A minibinder for a putative transcriptional regulator from Spirochaeta africana

Our starting design is a 65-residue minibinder that rests two helices and a loop against its target, a putative transcriptional regulator from Spirochaeta africana. Every structure and binding effect here is predicted by computation, not measured in a laboratory.

The target sequence: MNMSREREPGADYAEVFKALGDPLRVRIFQLLLRVGEPVCVCEIVDALEQPQYQISRHMAVLKRAGLVGYRREGTWVYHYPLRPAGFSDGVWGELQQSFAGDELLGEDLRRLQARMRLREAGRCVVGLQESCDC

The starting binder: SKDNEEMIEFMIELFDEVDEDTAEDVVYILELGIFHDFDPEVKRVARELLKKVEKRFPEVLEQNQ

Predicted starting complex, target first:
């Protein structure tokens, strides 16, 4: 494959399902789907109570699978969900609905929303830094 | 700390195996180490490795503007 990506039928879907075949990646992805605005990694780290390197590793897997996009704004990297080709808007709506029925995923989302209240003018200003306690 | 040591090991592993196809992903991870981590050693290693990746794969500079 000279990067033309001539693949067997179903390979693109399989890559998406493989990327979501991990509990932590599902937790990350459902946050991005449901929160309604782009988020910084530090916000996800705090919401999921997981080490930064694990969140970073899983974000890279989701990004490679076409499920996550990102953009840099100043010194911050914001992440948002992407819909892979071949998946309908209805599937995304049903996923959000299914996730909303899960209490533990709901707790993840509430923690993210609480963390995002640290923003100033809608922008991330608080990172993972452990400064002196103020 | 253990988390900081694991992040550093992760970044080094990615750099050791970096090639033309993975360079953009490695830059993404290194920038997360620079901007989202509070630990000075993680930032220092991430900055050092990022300079090396950008020297070897200058095309990533066009995508990081």
């Amino acid at each position: 494959m000279n990067m033309s990506r001539e693949r067997e039928p179903g390979a693109d879907y399989a890559e998406v399902f493989k990327a979501l075949g991990d509990p932590l990646r599902v937790r990350i992805f459902q946050l991005l789907l449901r929160v309604g605005e782009p988020v910084c990694v530090c916000e996800i780290v705090d919401a999921l109570e997981q080490p930064q390197y694990q969140i970073s590793r899983h974000m890279a897997v989701l990004k490679r699978a076409g499920l996550v996009g990102y953009r840099r704004e100043g010194t911050w990297v914001y992440h948002y969900p992407l819909r892979p080709a071949g998946f309908s808007d209805g599937v995304w709506g049903e996923l959000q609905q299914s996730f909303a029925g899960d209490e533990l995923l709901g707790e993840d989302l509430r923690r993210l929303q609480a963390r995002m209240r640290l923003r100033e003018a809608g922008r991330c200003v608080v990172g993972l830094q452990e400064s002196c306690d103020c | 700390s253990k988390d900081n040591e694991e992040m550093i090991e992760f970044m080094i592993e990615l750099f050791d195996e970096v090639d033309e196809d993975t360079a953009e992903d490695v830059v993404y991870i290194l920038e997360l180490g620079i901007f989202h981590d509070f630990d000075p050693e993680v930032k220092r290693v991430a900055r050092e490795l990022l300079k090396k990746v950008e020297k070897r794969f200058p095309e990533v500079l066009e995508q990081n503007q």

The binder's first helix lies along target P51, Y53 and R57. Its second helix sets Y28, I29 and L32 against a surface that includes target V41, S56, A60 and Y70, flanked by salt bridges from binder D25 and E31. The following loop reaches target Q52, T75 and W76. Each variant is made from the best design so far, which we call the reference, and compared with it.

We begin in that loop with H36E, replacing a histidine that touches target C40, V41 and W76. The mutation is predicted to be helpful and joins the reference. Glutamate stays against V41 and W76 and hydrogen bonds to the target backbone at C42 and V77. A carboxylate is a good acceptor for backbone NH groups, which probably explains the gain. Elsewhere, the backbone of binder D21 picks up a hydrogen bond to target R64.

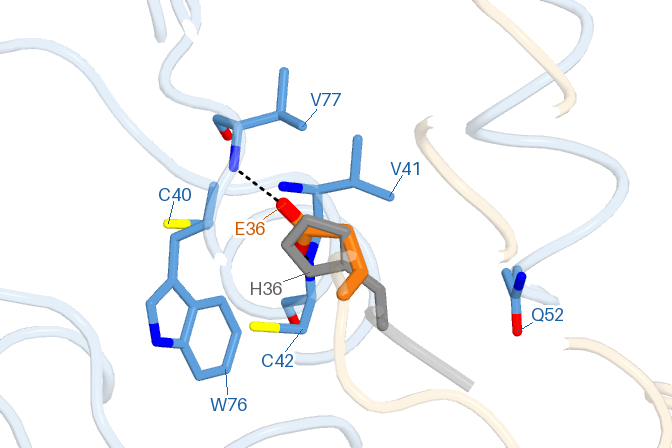
H36E among target C40, V41, C42, W76 and V77, with the old side chain gray, the new one orange and target residues blue. Only one of the repeated predictions is pictured each time, with dashes for its possible hydrogen bonds; the description keeps to bonds found in a majority of the models.

D21Y changes that same loop residue, whose backbone reaches target R64. The variant is expected to be a weaker binder. Tyrosine lies against target R5 instead, and although binder D3 and D37 gain contacts, binder I29, L32 and E36 lose some. The binder seems to shift at the expense of its central packing.

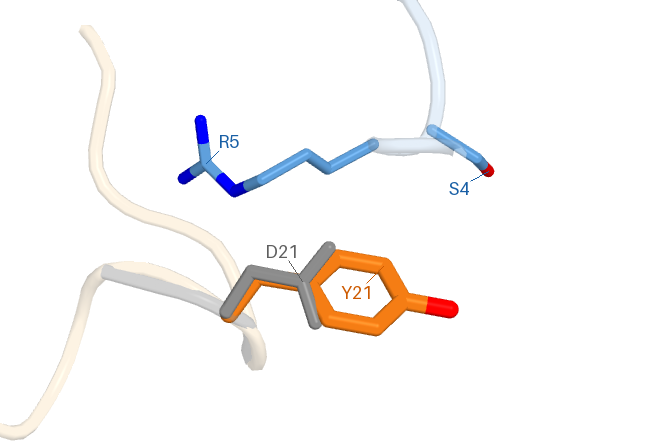
D21Y near target S4 and R5, with the old binder laid onto the new pose.

On the second helix, D25Y replaces an aspartate that forms salt bridges with target K63 and R64. This is predicted to destabilize the complex severely. The binder can no longer be placed reliably, so we have no new contacts to read, but a bulky neutral ring is plausibly a poor substitute for an acid beside these positive charges.

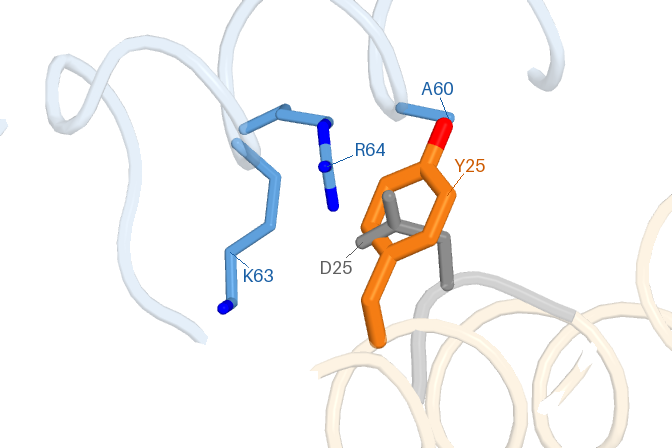
D25Y with target A60, K63 and R64.

E36F exchanges the glutamate bonded to the backbone of target C42 and V77 for phenylalanine. It is predicted to be harmful. The binding arrangement becomes uncertain, perhaps because the ring cannot accept those hydrogen bonds.

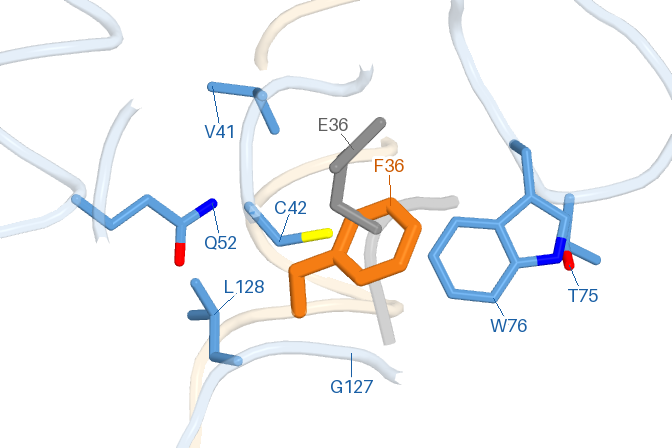
E36F with target V41, C42, T75 and W76.

N4V alters a first-helix residue that has no lasting contact with the target. The mutation is predicted to be harmless, with no gain either. Valine also stays clear of the target, and the reference keeps N4.

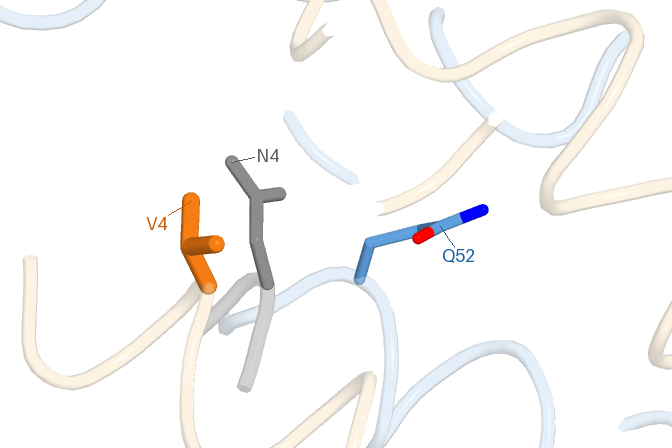
N4V and target Q52.

Now take D3H, E6Q and D37A together. The original residues graze target P51, lean on Y53 and touch W76, respectively. Predicted binding is essentially unchanged, so none is carried forward. Histidine settles against P51 and glutamine keeps Y53, while alanine only brushes target Q52 and L128, and binder I29 loses target S56. Small gains and losses may cancel.

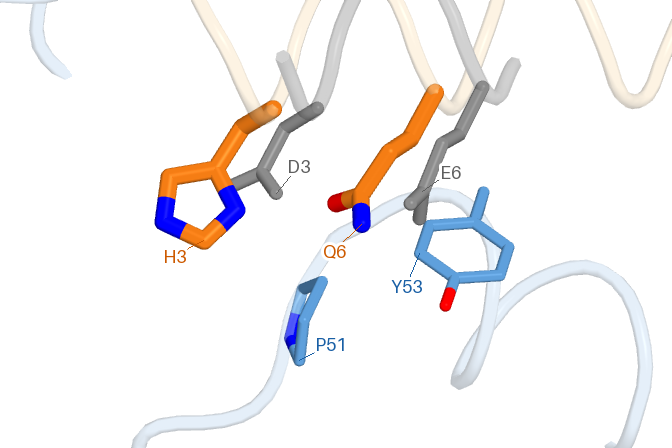
D3H and E6Q beside target P51 and Y53.

Y28T replaces a tyrosine that nestles among target M59, A60, K63, Y70 and H79 and hydrogen bonds to H79. The variant is predicted to bind much more weakly. No dependable complex emerges; threonine is presumably too short to fill that space or reach the histidine.

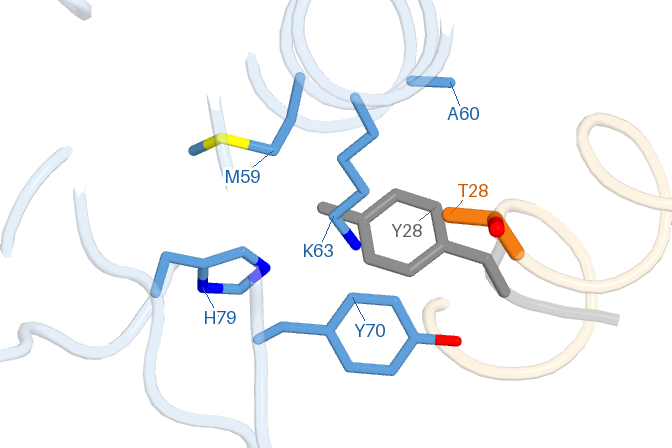
Y28T with target M59, A60, K63, Y70 and H79.

Next come D25S, L32I and N64A. Binder D25 pairs with target K63 and R64, L32 rests on target V41, S56 and V77, and N64 skims target Y70 and R72. The combination is predicted to destabilize the complex, and its geometry is unclear. The lost charge or the altered branching at position 32 could be responsible, but we cannot separate the mutations.

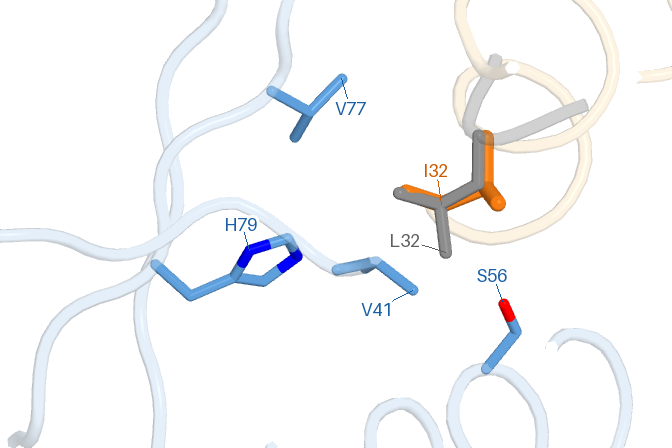
L32I with target V41, S56, V77 and H79.

Another variant combines M7A, F38N and N64L. The methionine touches target Y53 and S56, the phenylalanine touches Q52, and the asparagine lies at the edge of Y70 and R72. We expect a far weaker binder, and the prediction offers no trustworthy placement. Losing hydrophobic bulk from helix and loop at once may be the cause, though no single mutation can be blamed.

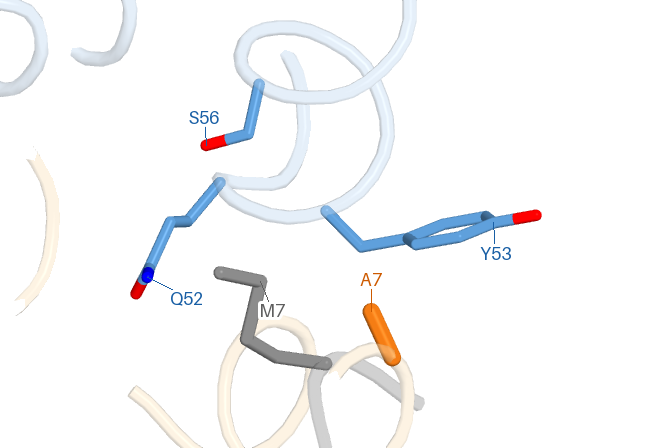
M7A near target Q52, Y53 and S56, with the variant laid onto the earlier design's pose.

Consider Y28E, L32A and F38L, which change the tyrosine bonded to target H79, the leucine against target V41 and V77, and the phenylalanine against target Q52. Together they are predicted to be very harmful. Where the binder would sit is unresolved. Much of the second helix's nonpolar surface is gone, a likely cost given what we saw with Y28T.

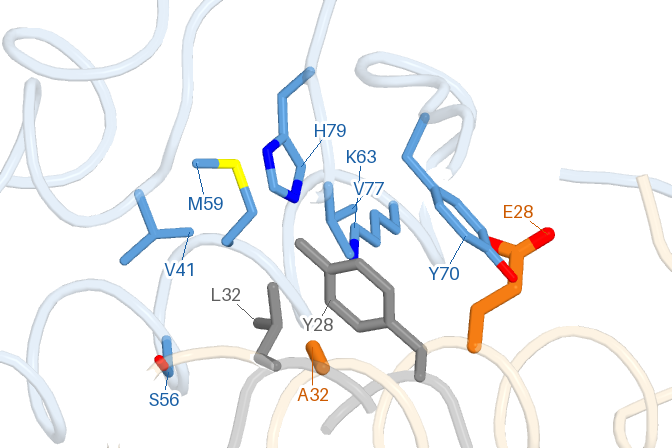
Y28E and L32A with target V41, S56, M59, Y70, V77 and H79.

D3V, L32E and E36V alter the light contact with target P51, the packing against V41, S56 and V77, and the bonds to the C42 and V77 backbone, respectively. This variant is predicted to bind more weakly. Binder V3 has no steady partner, E32 and V36 make only glancing contacts, and I29 loses target S56. Plausibly the chemistry is reversed: a charge faces valines, while a nonpolar side chain faces backbone donors.

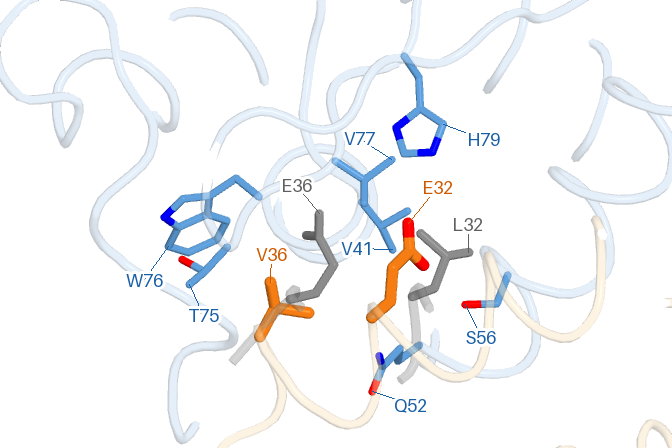
E36V and L32E with target V41, Q52, S56, T75 and V77.

I29L swaps the isoleucine against target S56 and A60 for its isomer. The mutation is predicted to destabilize the complex greatly, leaving no reliable binding mode. Since size and hydrophobicity hardly change, the fit here probably depends on where the side chain branches.

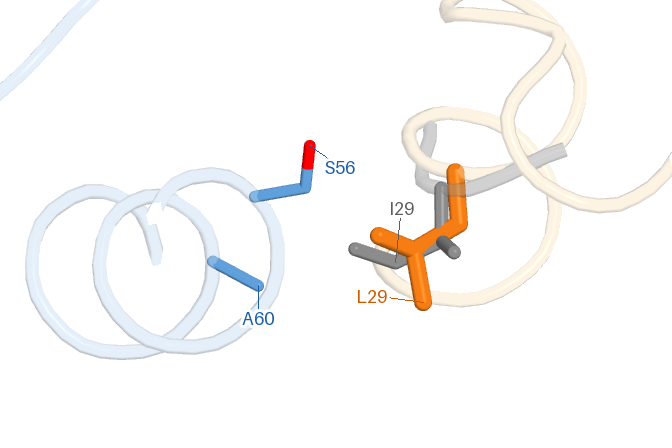
I29L beside target S56 and A60.

E6Y, Y28R and E31P replace a glutamate on target Y53, the tyrosine bonded to target H79, and a glutamate paired with target R72. The result is expected to be a much weaker binder, with no clear position on the target. Arginine near target K63 may be repelled, and proline may disrupt the second helix, but neither effect is isolated.

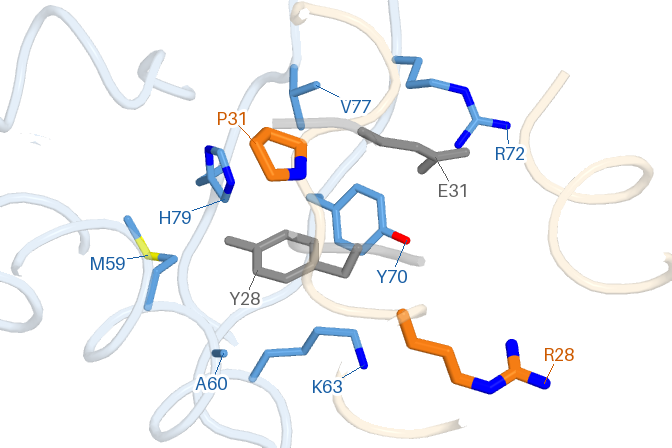
Y28R and E31P near target K63, Y70, R72 and H79, with the variant laid onto the earlier design's pose.

E6Q, E31M and F35A replace those same glutamates, on target Y53 and R72, along with a loop phenylalanine against target R72 and T75. This variant is predicted to bind much more tightly, and all three mutations enter the reference alongside H36E. Glutamine keeps Y53, methionine lies along target Y70 and R72, and alanine just brushes target T75 and V77. Binder E36 also gains a backbone-to-backbone hydrogen bond with T75. Methionine's packing may outweigh the lost salt bridge, and removing the ring may let the loop settle closer, but the credit belongs to the set.

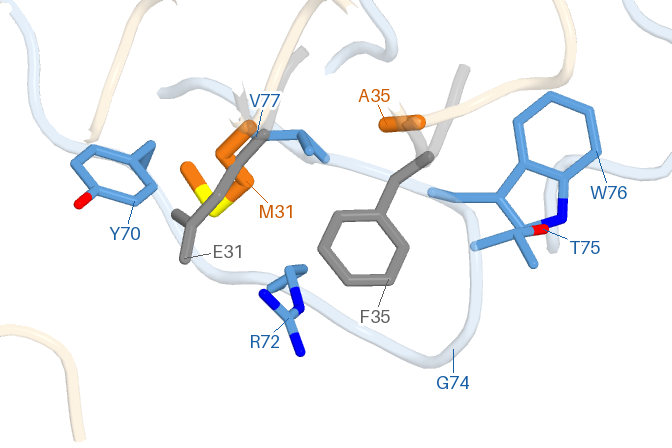
F35A and E31M with target Y70, R72, T75 and V77.

G33F puts a side chain on a second-helix glycine that only grazes target Q52. It is predicted to be harmful. The ring reaches target Q52 and Y53, but binder D3 loses target P51, and binder M7 loses Y53 and S56. The added bulk appears to displace the first helix.

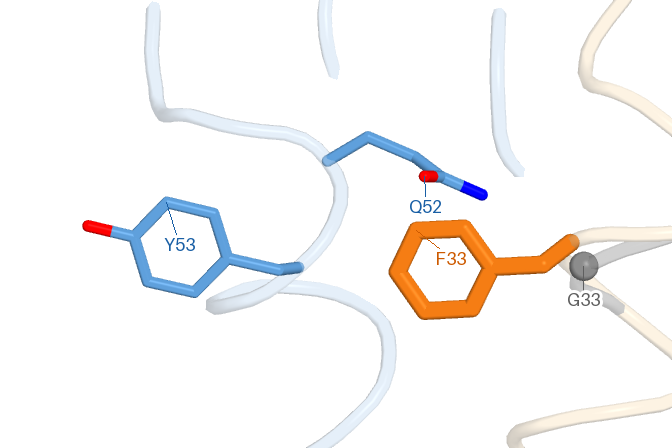
G33F beside target Q52 and Y53.

M7Q changes the methionine lying against target Y53 and S56. The variant is expected to be a weaker binder. Glutamine retains only Y53, and binder F10 loses its own contact with that ring. A polar amide probably supports this cluster less well than methionine does.

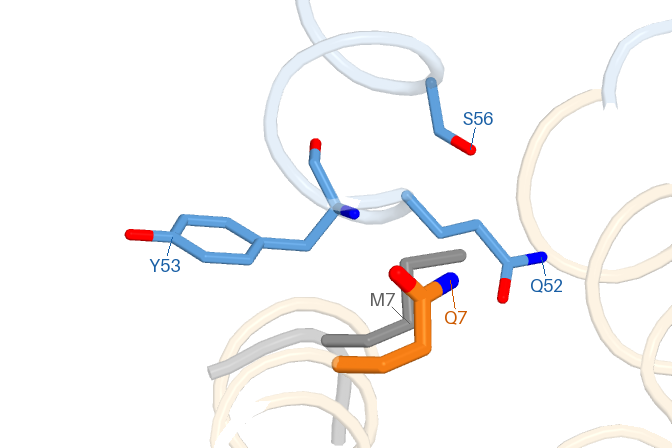
M7Q with target Q52, Y53 and S56.

Now F38N appears alone. In the current reference, this phenylalanine touches target V41, C42, Q52 and L128. The mutation is predicted to stabilize the complex and is carried forward. Asparagine trades that packing for a hydrogen bond to Q52, which may suit this polar neighbor better. The contacts explain the gain only partly, since binder M7 and I29 lose target S56, and binder D25 loses its bridge to target K63. Recall that F38N belonged to a very harmful combination on an earlier reference: a group's outcome need not hold for each member.

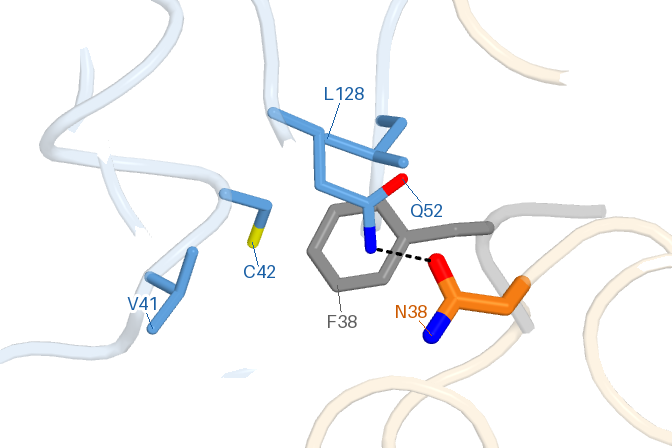
F38N with target V41, C42, Q52 and L128.

D3H also returns on its own, replacing an aspartate at the fringe of target P51. It is predicted to be harmless but no improvement, so D3 stays. Histidine rests on P51 and hydrogen bonds to target S131; these peripheral contacts apparently add little.

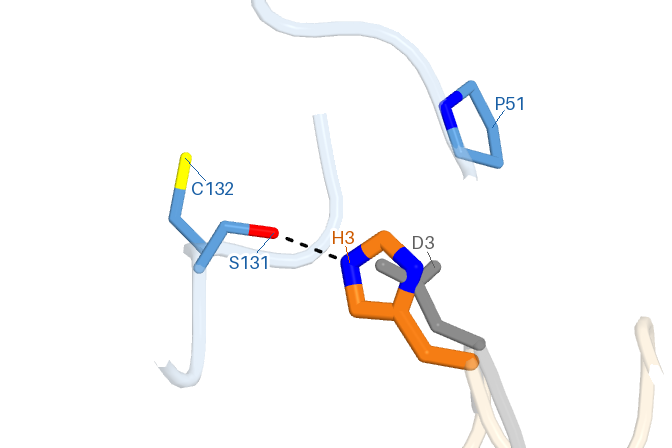
D3H with target P51, S131 and C132.

F10M, G33F and N64L change a phenylalanine against target Y53 and R57, plus two residues that now lack steady target contacts. The variant is predicted to bind more weakly. Yet methionine keeps both partners, the new ring meets target Q52, Y53 and S56, leucine skims target Y70, and binder E24 gains a salt bridge to target K63. The contacts do not explain the loss, although it agrees with G33F alone.

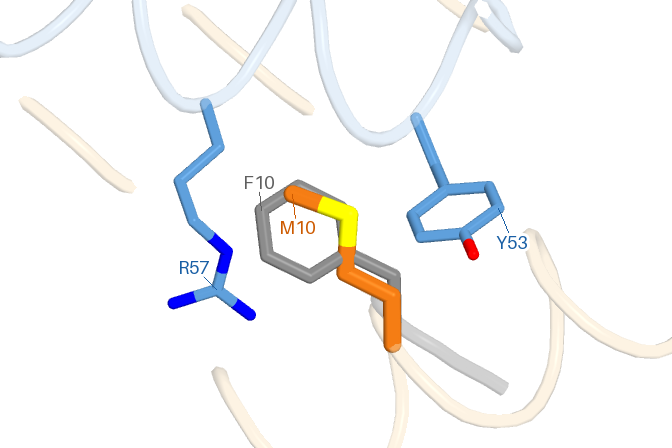
F10M beside target Y53 and R57.

The best design overall therefore carries E6Q, E31M, F35A, H36E and F38N. It is predicted to bind much more tightly than the starting design, and its interface is modelled with confidence.

Its sequence: SKDNEQMIEFMIELFDEVDEDTAEDVVYILMLGIAEDNDPEVKRVARELLKKVEKRFPEVLEQNQ

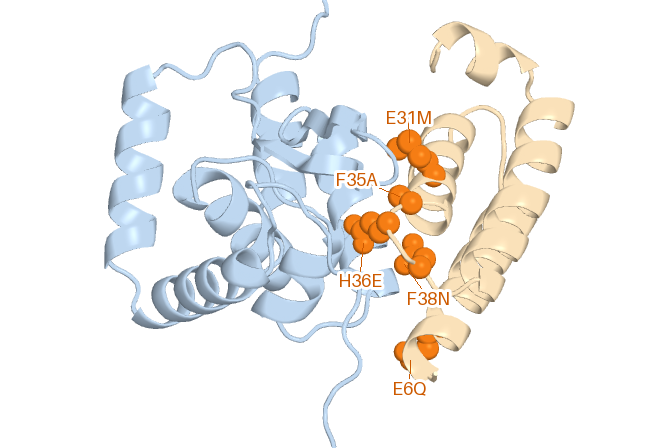
The final complex, with the target pale blue, the binder pale orange and side chains that differ from the start as orange spheres.

So what does this target want? At the center, the predictions favor a helix presenting Y28 to the surface around target M59, Y70 and H79, isoleucine at 29 against target A60, and leucine at 32 against target V41 and V77, though that leucine was only changed alongside other residues. Around this core they favor an acid at binder 25 facing target R64, and nonpolar side chains, binder M7 and F10, around target Y53.

In the binder's loop, they favor glutamate at 36 to bond with the target backbone around C42, and asparagine at 38 for target Q52. Methionine at 31 and a small residue at 35 are favored as a set with Q6. They disfavor shrinking binder Y28, rebranching I29, making position 7 polar, or placing aromatic rings at 21, 25, 33 or 36. Extra contacts alone do not ensure tighter predicted binding; the predictions favor a closely fitted core with well-placed hydrogen bonds beside it.